Mutating a minibinder against SgrAlc control protein

The starting design was a helical minibinder of 67 residues, modelled against SgrAlc control protein from Betaproteobacteria, possibly just one domain of that protein.

Target sequence: MSPRPVVLPPAVADALTRRFGRAVREVREARGWSQEVLAERAELNRSYLGEVERGGAMPSLATVAKLAFALDLPTSHLLARCEAGSALLADPGRAAGWPASEQASA

Starting design: SKLSKKDIKANELFDKFKKELGVSDEQAAALTAFIMGADGPDYDQDYEILKEVYKNDPDFRKRLFKQ

In silico complex, binder last:
């Protein structure tokens, strides 16, 4: 029979998305760049970048890598600024959709 | 009933993380959730990016899993 669906709990997803957007905005502002400048350097739509910074969308890792390159950071450093690992691993809500952790919570 | 396409992909990624990175079930679940929760449909590309970052950056491994 099918394993349980693998889904990110909404609260964890929202927190991750907001943290990533904040991290991008903070680094961009530290460089003194407008959203237009960063979007151009990262080859992204400016409106989409604005949505990302406001916590309205979580970009793919390919897009994260483009942002990191544009910001002159290793991809790992940009991801670490949003505390992705801590939020995903230390948060009990993370367990809701995964085989081992979700089963334990039941 | 049957798994959705998204569920099938998530199980595939979970297994790949376990097999190719040797991480725990908890770690594999977290990495898979990160990819599956993001915008964009190229999960295989995202997997390769995250694998490369994980393998090549010891500080990332520490920060990711609070080492």
């Amino acid at each position: 029979m099918s394993p349980r669906p693998v889904v990110l709990p909404p609260a964890v997803a929202d927190a991750l998305t907001r943290r990533f957007g904040r991290a991008v905005r903070e680094v961009r502002e530290a460089r003194g760049w407008s959203q237009e400048v960063l979007a151009e350097r990262a080859e992204l739509n400016r409106s989409y970048l604005g949505e990302v910074e406001r916590g309205g969308a979580m970009p793919s890792l390919a897009t994260v890598a483009k942002l990191a390159f544009a910001l002159d950071l290793p991809t790992s450093h940009l991801l670490a600024r949003c505390e992705a690992g801590s939020a995903l691993l230390a948060d009990p809500g993370r367990a809701a959709g995964w085989p081992a952790s979700e089963q334990a919570s039941a | 009933s049957k798994l959705s396409k998204k569920d099938i992909k998530a199980n595939e990624l979970f297994d790949k993380f376990k097999k190719e990175l040797g991480v725990s079930d908890e770690q594999a679940a977290a990495l898979t959730a990160f990819i599956m929760g993001a915008d964009g449909p190229d999960y295989d590309q995202d997997y390769e990016i995250l694998k490369e970052v994980y393998k090549n950056d010891p500080d990332f491994r520490k920060r990711l899993f609070k080492q």

The binder met the target mainly through its second, third and fourth helices. Its Phe34 sat among hydrophobic target side chains, and its Asp39 and Asp46 hydrogen-bonded to the target's backbone between Met58 and Ala62. Every structure here was computed, and every effect on binding was a call based on how a predicted interface was rated, with nothing measured. Each step mutated the best binder so far, which I'll call the parent sequence.

We began with D25L, in the binder's second helix, where Asp25 had no consistent contact with the target. The prediction was that it made the design bind worse. The variant could not be placed reliably on the target, and the contacts don't explain why.

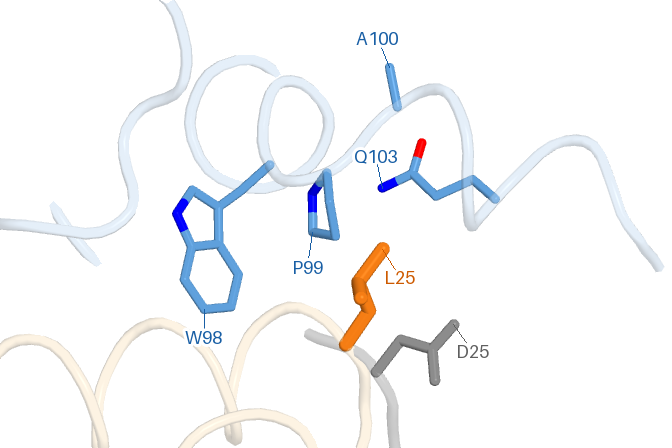
D25L near the target's Trp98 and Pro99, with the old side chain gray, the new one orange and target residues blue. Each close-up shows one of several predicted models, with close polar atoms joined by dashes; some don't hold up in repeat predictions, and the text doesn't count them.

Next came F34H, in the same helix. Phe34 nestled among the target's Leu16, Met58, Leu61, Leu79, Ala84 and Leu88. The mutation likely made a looser binder than the parent sequence, and its position on the target became uncertain. Histidine's polar ring probably suited these greasy surroundings poorly.

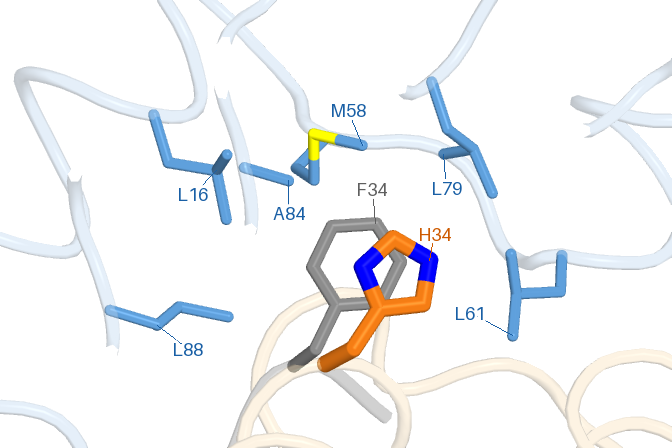
F34H laid onto the earlier design's pose, among the target's Leu16, Met58, Leu61 and Leu79.

Then consider A30L, a turn earlier, where Ala30 touched the target's Leu88 and Leu89. Predicted binding was enhanced, and the mutation was kept. Leu30 lay against the target's Leu89, and the whole binder shifted: its Asn11 gained a hydrogen bond to the backbone of the target's Val6, while its Phe34 lost some contacts. The larger hydrophobic side chain may have helped directly or through that shift.

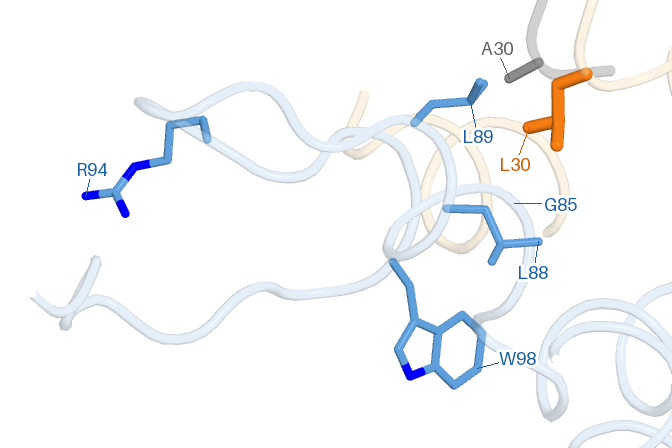
A30L beside the target's Leu88 and Leu89.

The following step combined Q45A, in the third helix, with F60W and K62Y, in the fourth. Gln45 grazed the target's Ala62, Phe60 rested on the target's Ser76 and Leu79, and Lys62 had no regular partner. In a word, the prediction was worse. No dependable arrangement emerged. Tryptophan may have been too bulky, but no mutation could be singled out.

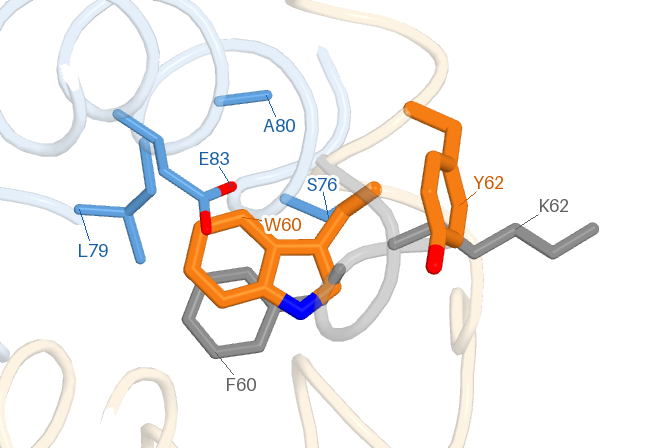
F60W and K62Y near the target's Ser76, Leu79 and Ala80.

R63I replaced a fourth-helix arginine that leaned on the target's Ala80. This was predicted to make the design bind worse, and the fit became doubtful. A short, branched side chain perhaps lacked arginine's reach.

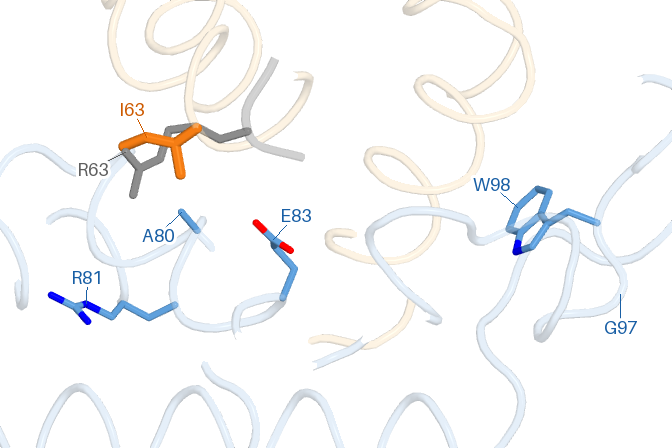
R63I near the target's Ala80, Arg81 and Glu83.

N11M took us to the first helix, where Asn11 touched the target's Pro5 and hydrogen-bonded to the backbone of its Val6. The expected result was a looser binder, with no clear placement. Methionine cannot reproduce an amide's hydrogen bonding, which may have mattered.

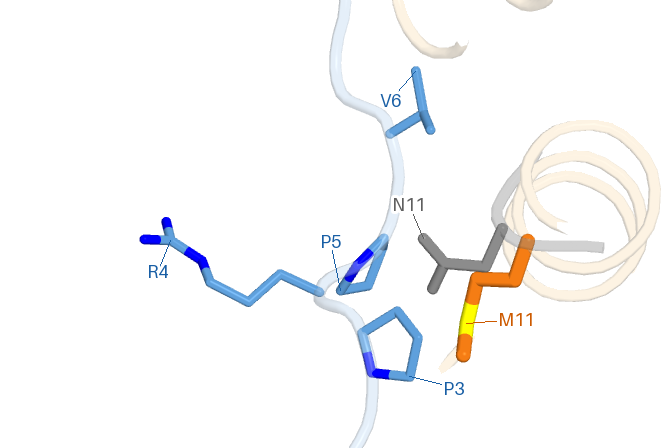
N11M beside the target's Pro5 and Val6.

E26Y, V53I and F65E were examined together. In the binder, Glu26 brushed the target's Leu89, Val53 met the target's Thr75 and Ser76, and Phe65 had no lasting contact. Predicted binding was diminished. The complex was too uncertain to read, and the blame could not be divided.

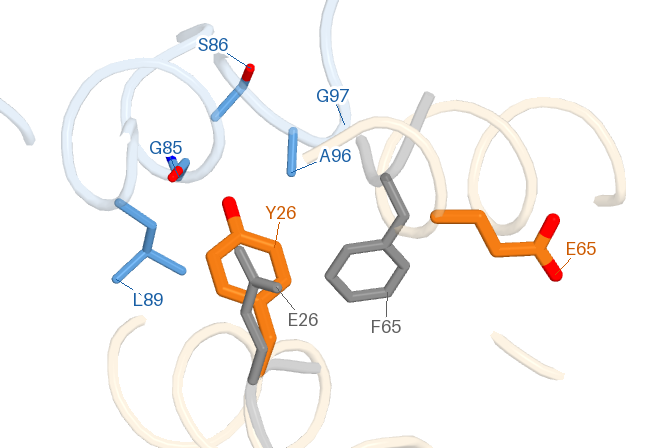
E26Y and F65E laid onto the earlier design's pose, near the target's Gly85, Ser86 and Leu89.

I49L moved a branch in a third-helix side chain that lay against the target's Leu61 and Ala62. My one-word summary of the prediction would be worse. The binder found no convincing position, suggesting that shape mattered here as well as hydrophobicity.

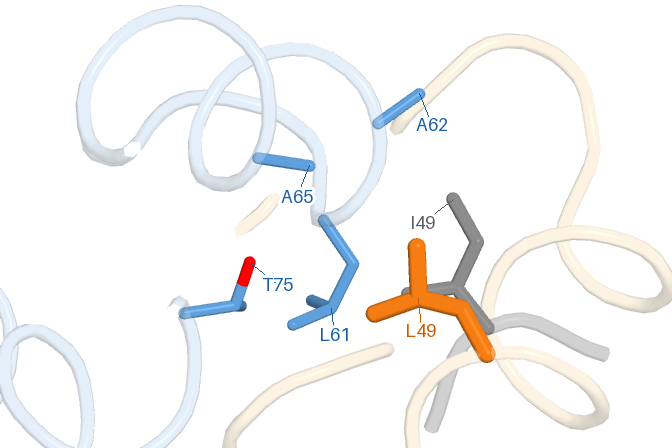
I49L beside the target's Leu61 and Ala62.

L3V shortened a residue in the binder's opening loop that touched the target's Pro5. The design was predicted to bind about the same, so the parent sequence stayed. Val3 made no consistent contact. The binder's Asp7 picked up the target's Val6 and Val7, while its Asn11 lost its hydrogen bond. This end of the interface seemed able to trade contacts.

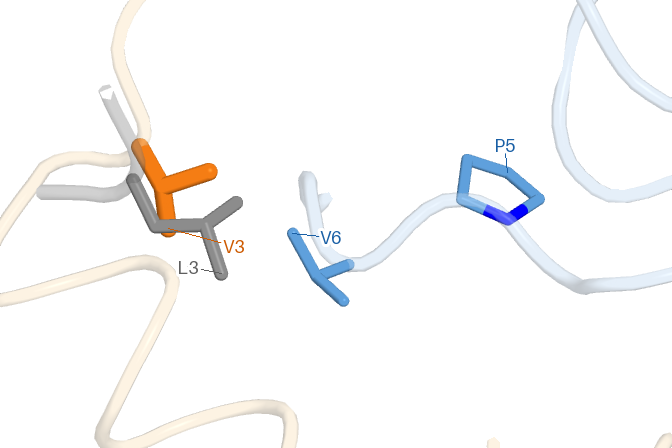
L3V near the target's Pro5 and Val6.

N11A returned to the binder's Asn11, which in the parent sequence still met the target's Pro5 and the backbone of its Val6. It likely made a far looser binder, with no trustworthy placement. Neither alanine nor methionine offered a polar group, but the previous step had shed the hydrogen bond harmlessly, so that bond was at most part of the explanation.

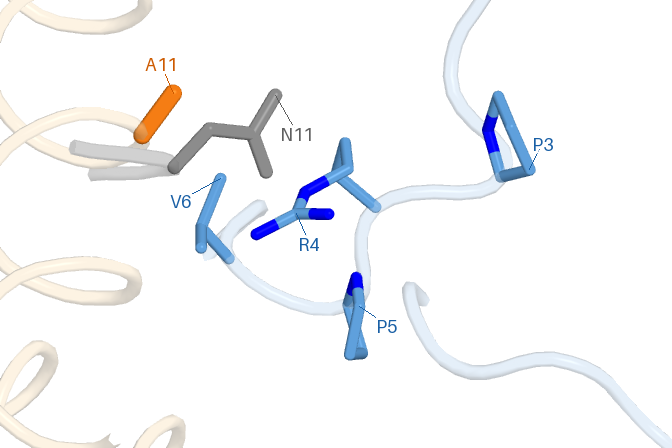
N11A beside the target's Pro5 and Val6.

Now take D7E, G37K and G40E together. The binder's Asp7 touched the target's Pro5, while Gly37, in the second helix, and Gly40, in the following loop, skimmed the target's Met58 and Ser60 respectively. Computed binding was enhanced, and all three were carried forward. Glu7 and Glu40 kept much the same contacts, while Lys37 lay along the target's Ala13 and Met58 and formed a salt bridge with its Asp14. The lysine was a plausible source of the gain, though it was never tested alone.

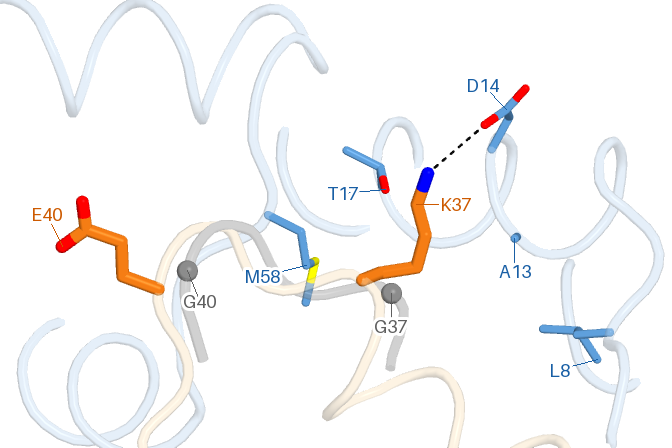
G37K and G40E with the target's Ala13, Asp14 and Met58.

A33D changed a second-helix alanine that sat against the target's Leu8. In brief, the prediction was far worse. The binder no longer settled reliably, probably because a charge pressed against leucine gives up water and gains no partner.

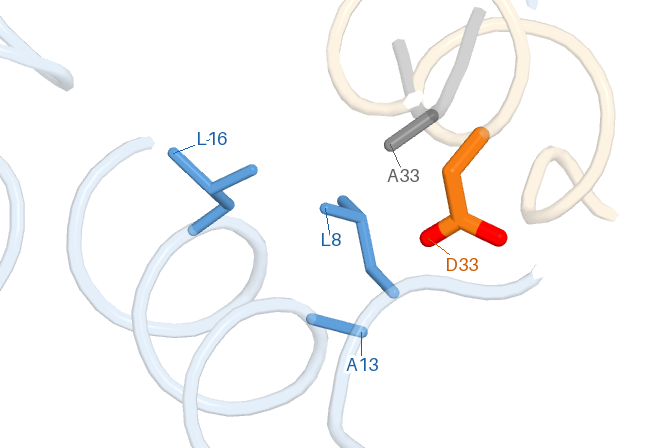
A33D near the target's Leu8, Ala13 and Leu16.

L64F altered the fourth helix, where Leu64 made a backbone hydrogen bond to the target's Ser86. It was predicted to make the design bind far better, and it joined the parent sequence. Phe64 covered the target's Leu79 and Ala84, and its backbone bonded to the backbones of the target's Ala84 and Gly85. The binder's Leu30 also reached the target's Ala84, and its Phe34 the target's Phe20. The ring apparently filled out a hydrophobic patch and helped seat the neighboring helix.

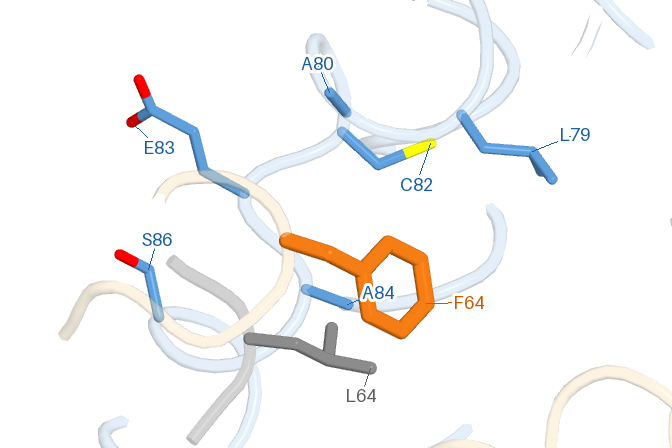
L64F beside the target's Leu79, Ala80 and Ala84.

L3V, A29L and L30Q then came as a group. The binder's Leu3 touched the target's Pro5, its Ala29 the target's Trp98, and its Leu30 the target's Ala84 and Leu88. The likely result was a much looser binder, whose position was unresolved. L3V had been neutral earlier, which cast suspicion on the other two without separating them.

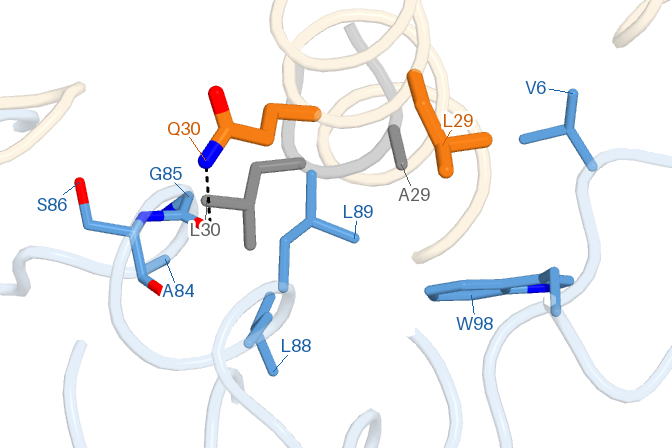
L30Q and A29L near the target's Ala84, Leu88 and Trp98.

Next we examine V53A, in the third helix, where Val53 contacted the target's Ser76 and Leu79. Predicted binding was enhanced, and the mutation was kept. Ala53 retained only the serine contact, but the binder's Asp57 gained a hydrogen bond to the target's His77, and its Arg63 met the target's Arg81, despite their like charges. A smaller side chain may have let the helices settle closer, and alanine also favors helix formation.

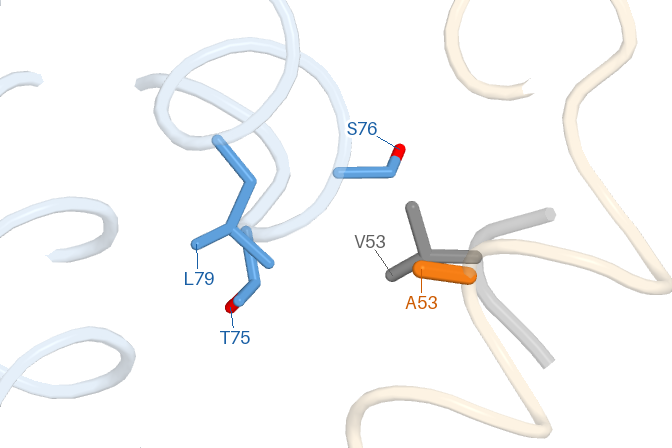
V53A beside the target's Thr75, Ser76 and Leu79.

N11Y, F64K and F65L formed another step. The binder's Asn11 touched the target's Val6, and its Phe65 just reached the target's Gly85. Its Phe64 covered the target's Leu79, Ala80 and Ala84, with backbone bonds alongside. Summed up, the prediction was far worse, and no credible complex formed. Lysine on a hydrophobic patch was a suspect, but so was replacing Asn11.

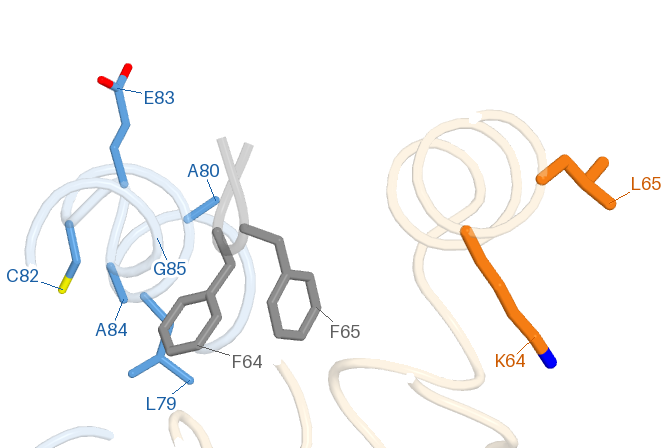
F64K and F65L laid onto the earlier design's pose, near the target's Leu79, Ala84 and Gly85.

L30Q was also tried alone, replacing the binder leucine that lay against the target's Ala84 and Leu88. It was predicted to make the design bind far worse. Gln30 kept only the contact with the target's Leu88. The binder's Phe34 lost the target's Leu16, and its Glu26 lost a salt bridge to the target's Arg94. Since leucine had also beaten alanine, the site seemed to want hydrophobic bulk, and this mutation alone could have accounted for the earlier group's decline.

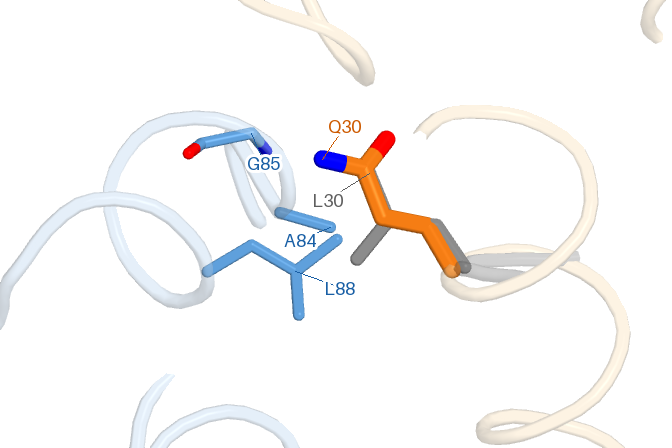
L30Q beside the target's Ala84, Gly85 and Leu88.

The best design overall carried D7E, A30L, G37K, G40E, V53A and L64F. Its modelled interface was confident, and it was predicted to bind far better than the start.

Final design: SKLSKKEIKANELFDKFKKELGVSDEQAALLTAFIMKADEPDYDQDYEILKEAYKNDPDFRKRFFKQ

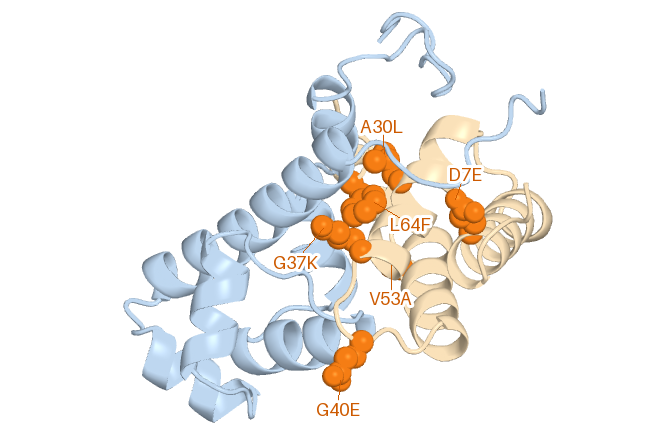
The final complex, with the target pale blue, the binder pale orange and the side chains that differ from the start as orange spheres.

So what did this target want? The predictions favored large hydrophobic side chains at the center: the binder's Phe34 among the target's Leu16, Phe20, Met58, Leu61 and Leu79, with the binder's Leu30 and Phe64 around the target's Ala84. They favored small alanines at binder positions 33 and 53, isoleucine at 49, and keeping Asn11 and Arg63.

Around that center, the modelled binder used Lys37 to pair with the target's Asp14, and Glu26 with the target's Arg94. Its Asp39, Asp46 and Asp57 supplied hydrogen bonds, though those positions were never varied. Above all, the predictions argued against polar or charged replacements at binder positions 30, 33 and 34, and against assuming that a similar or greasier side chain would fit.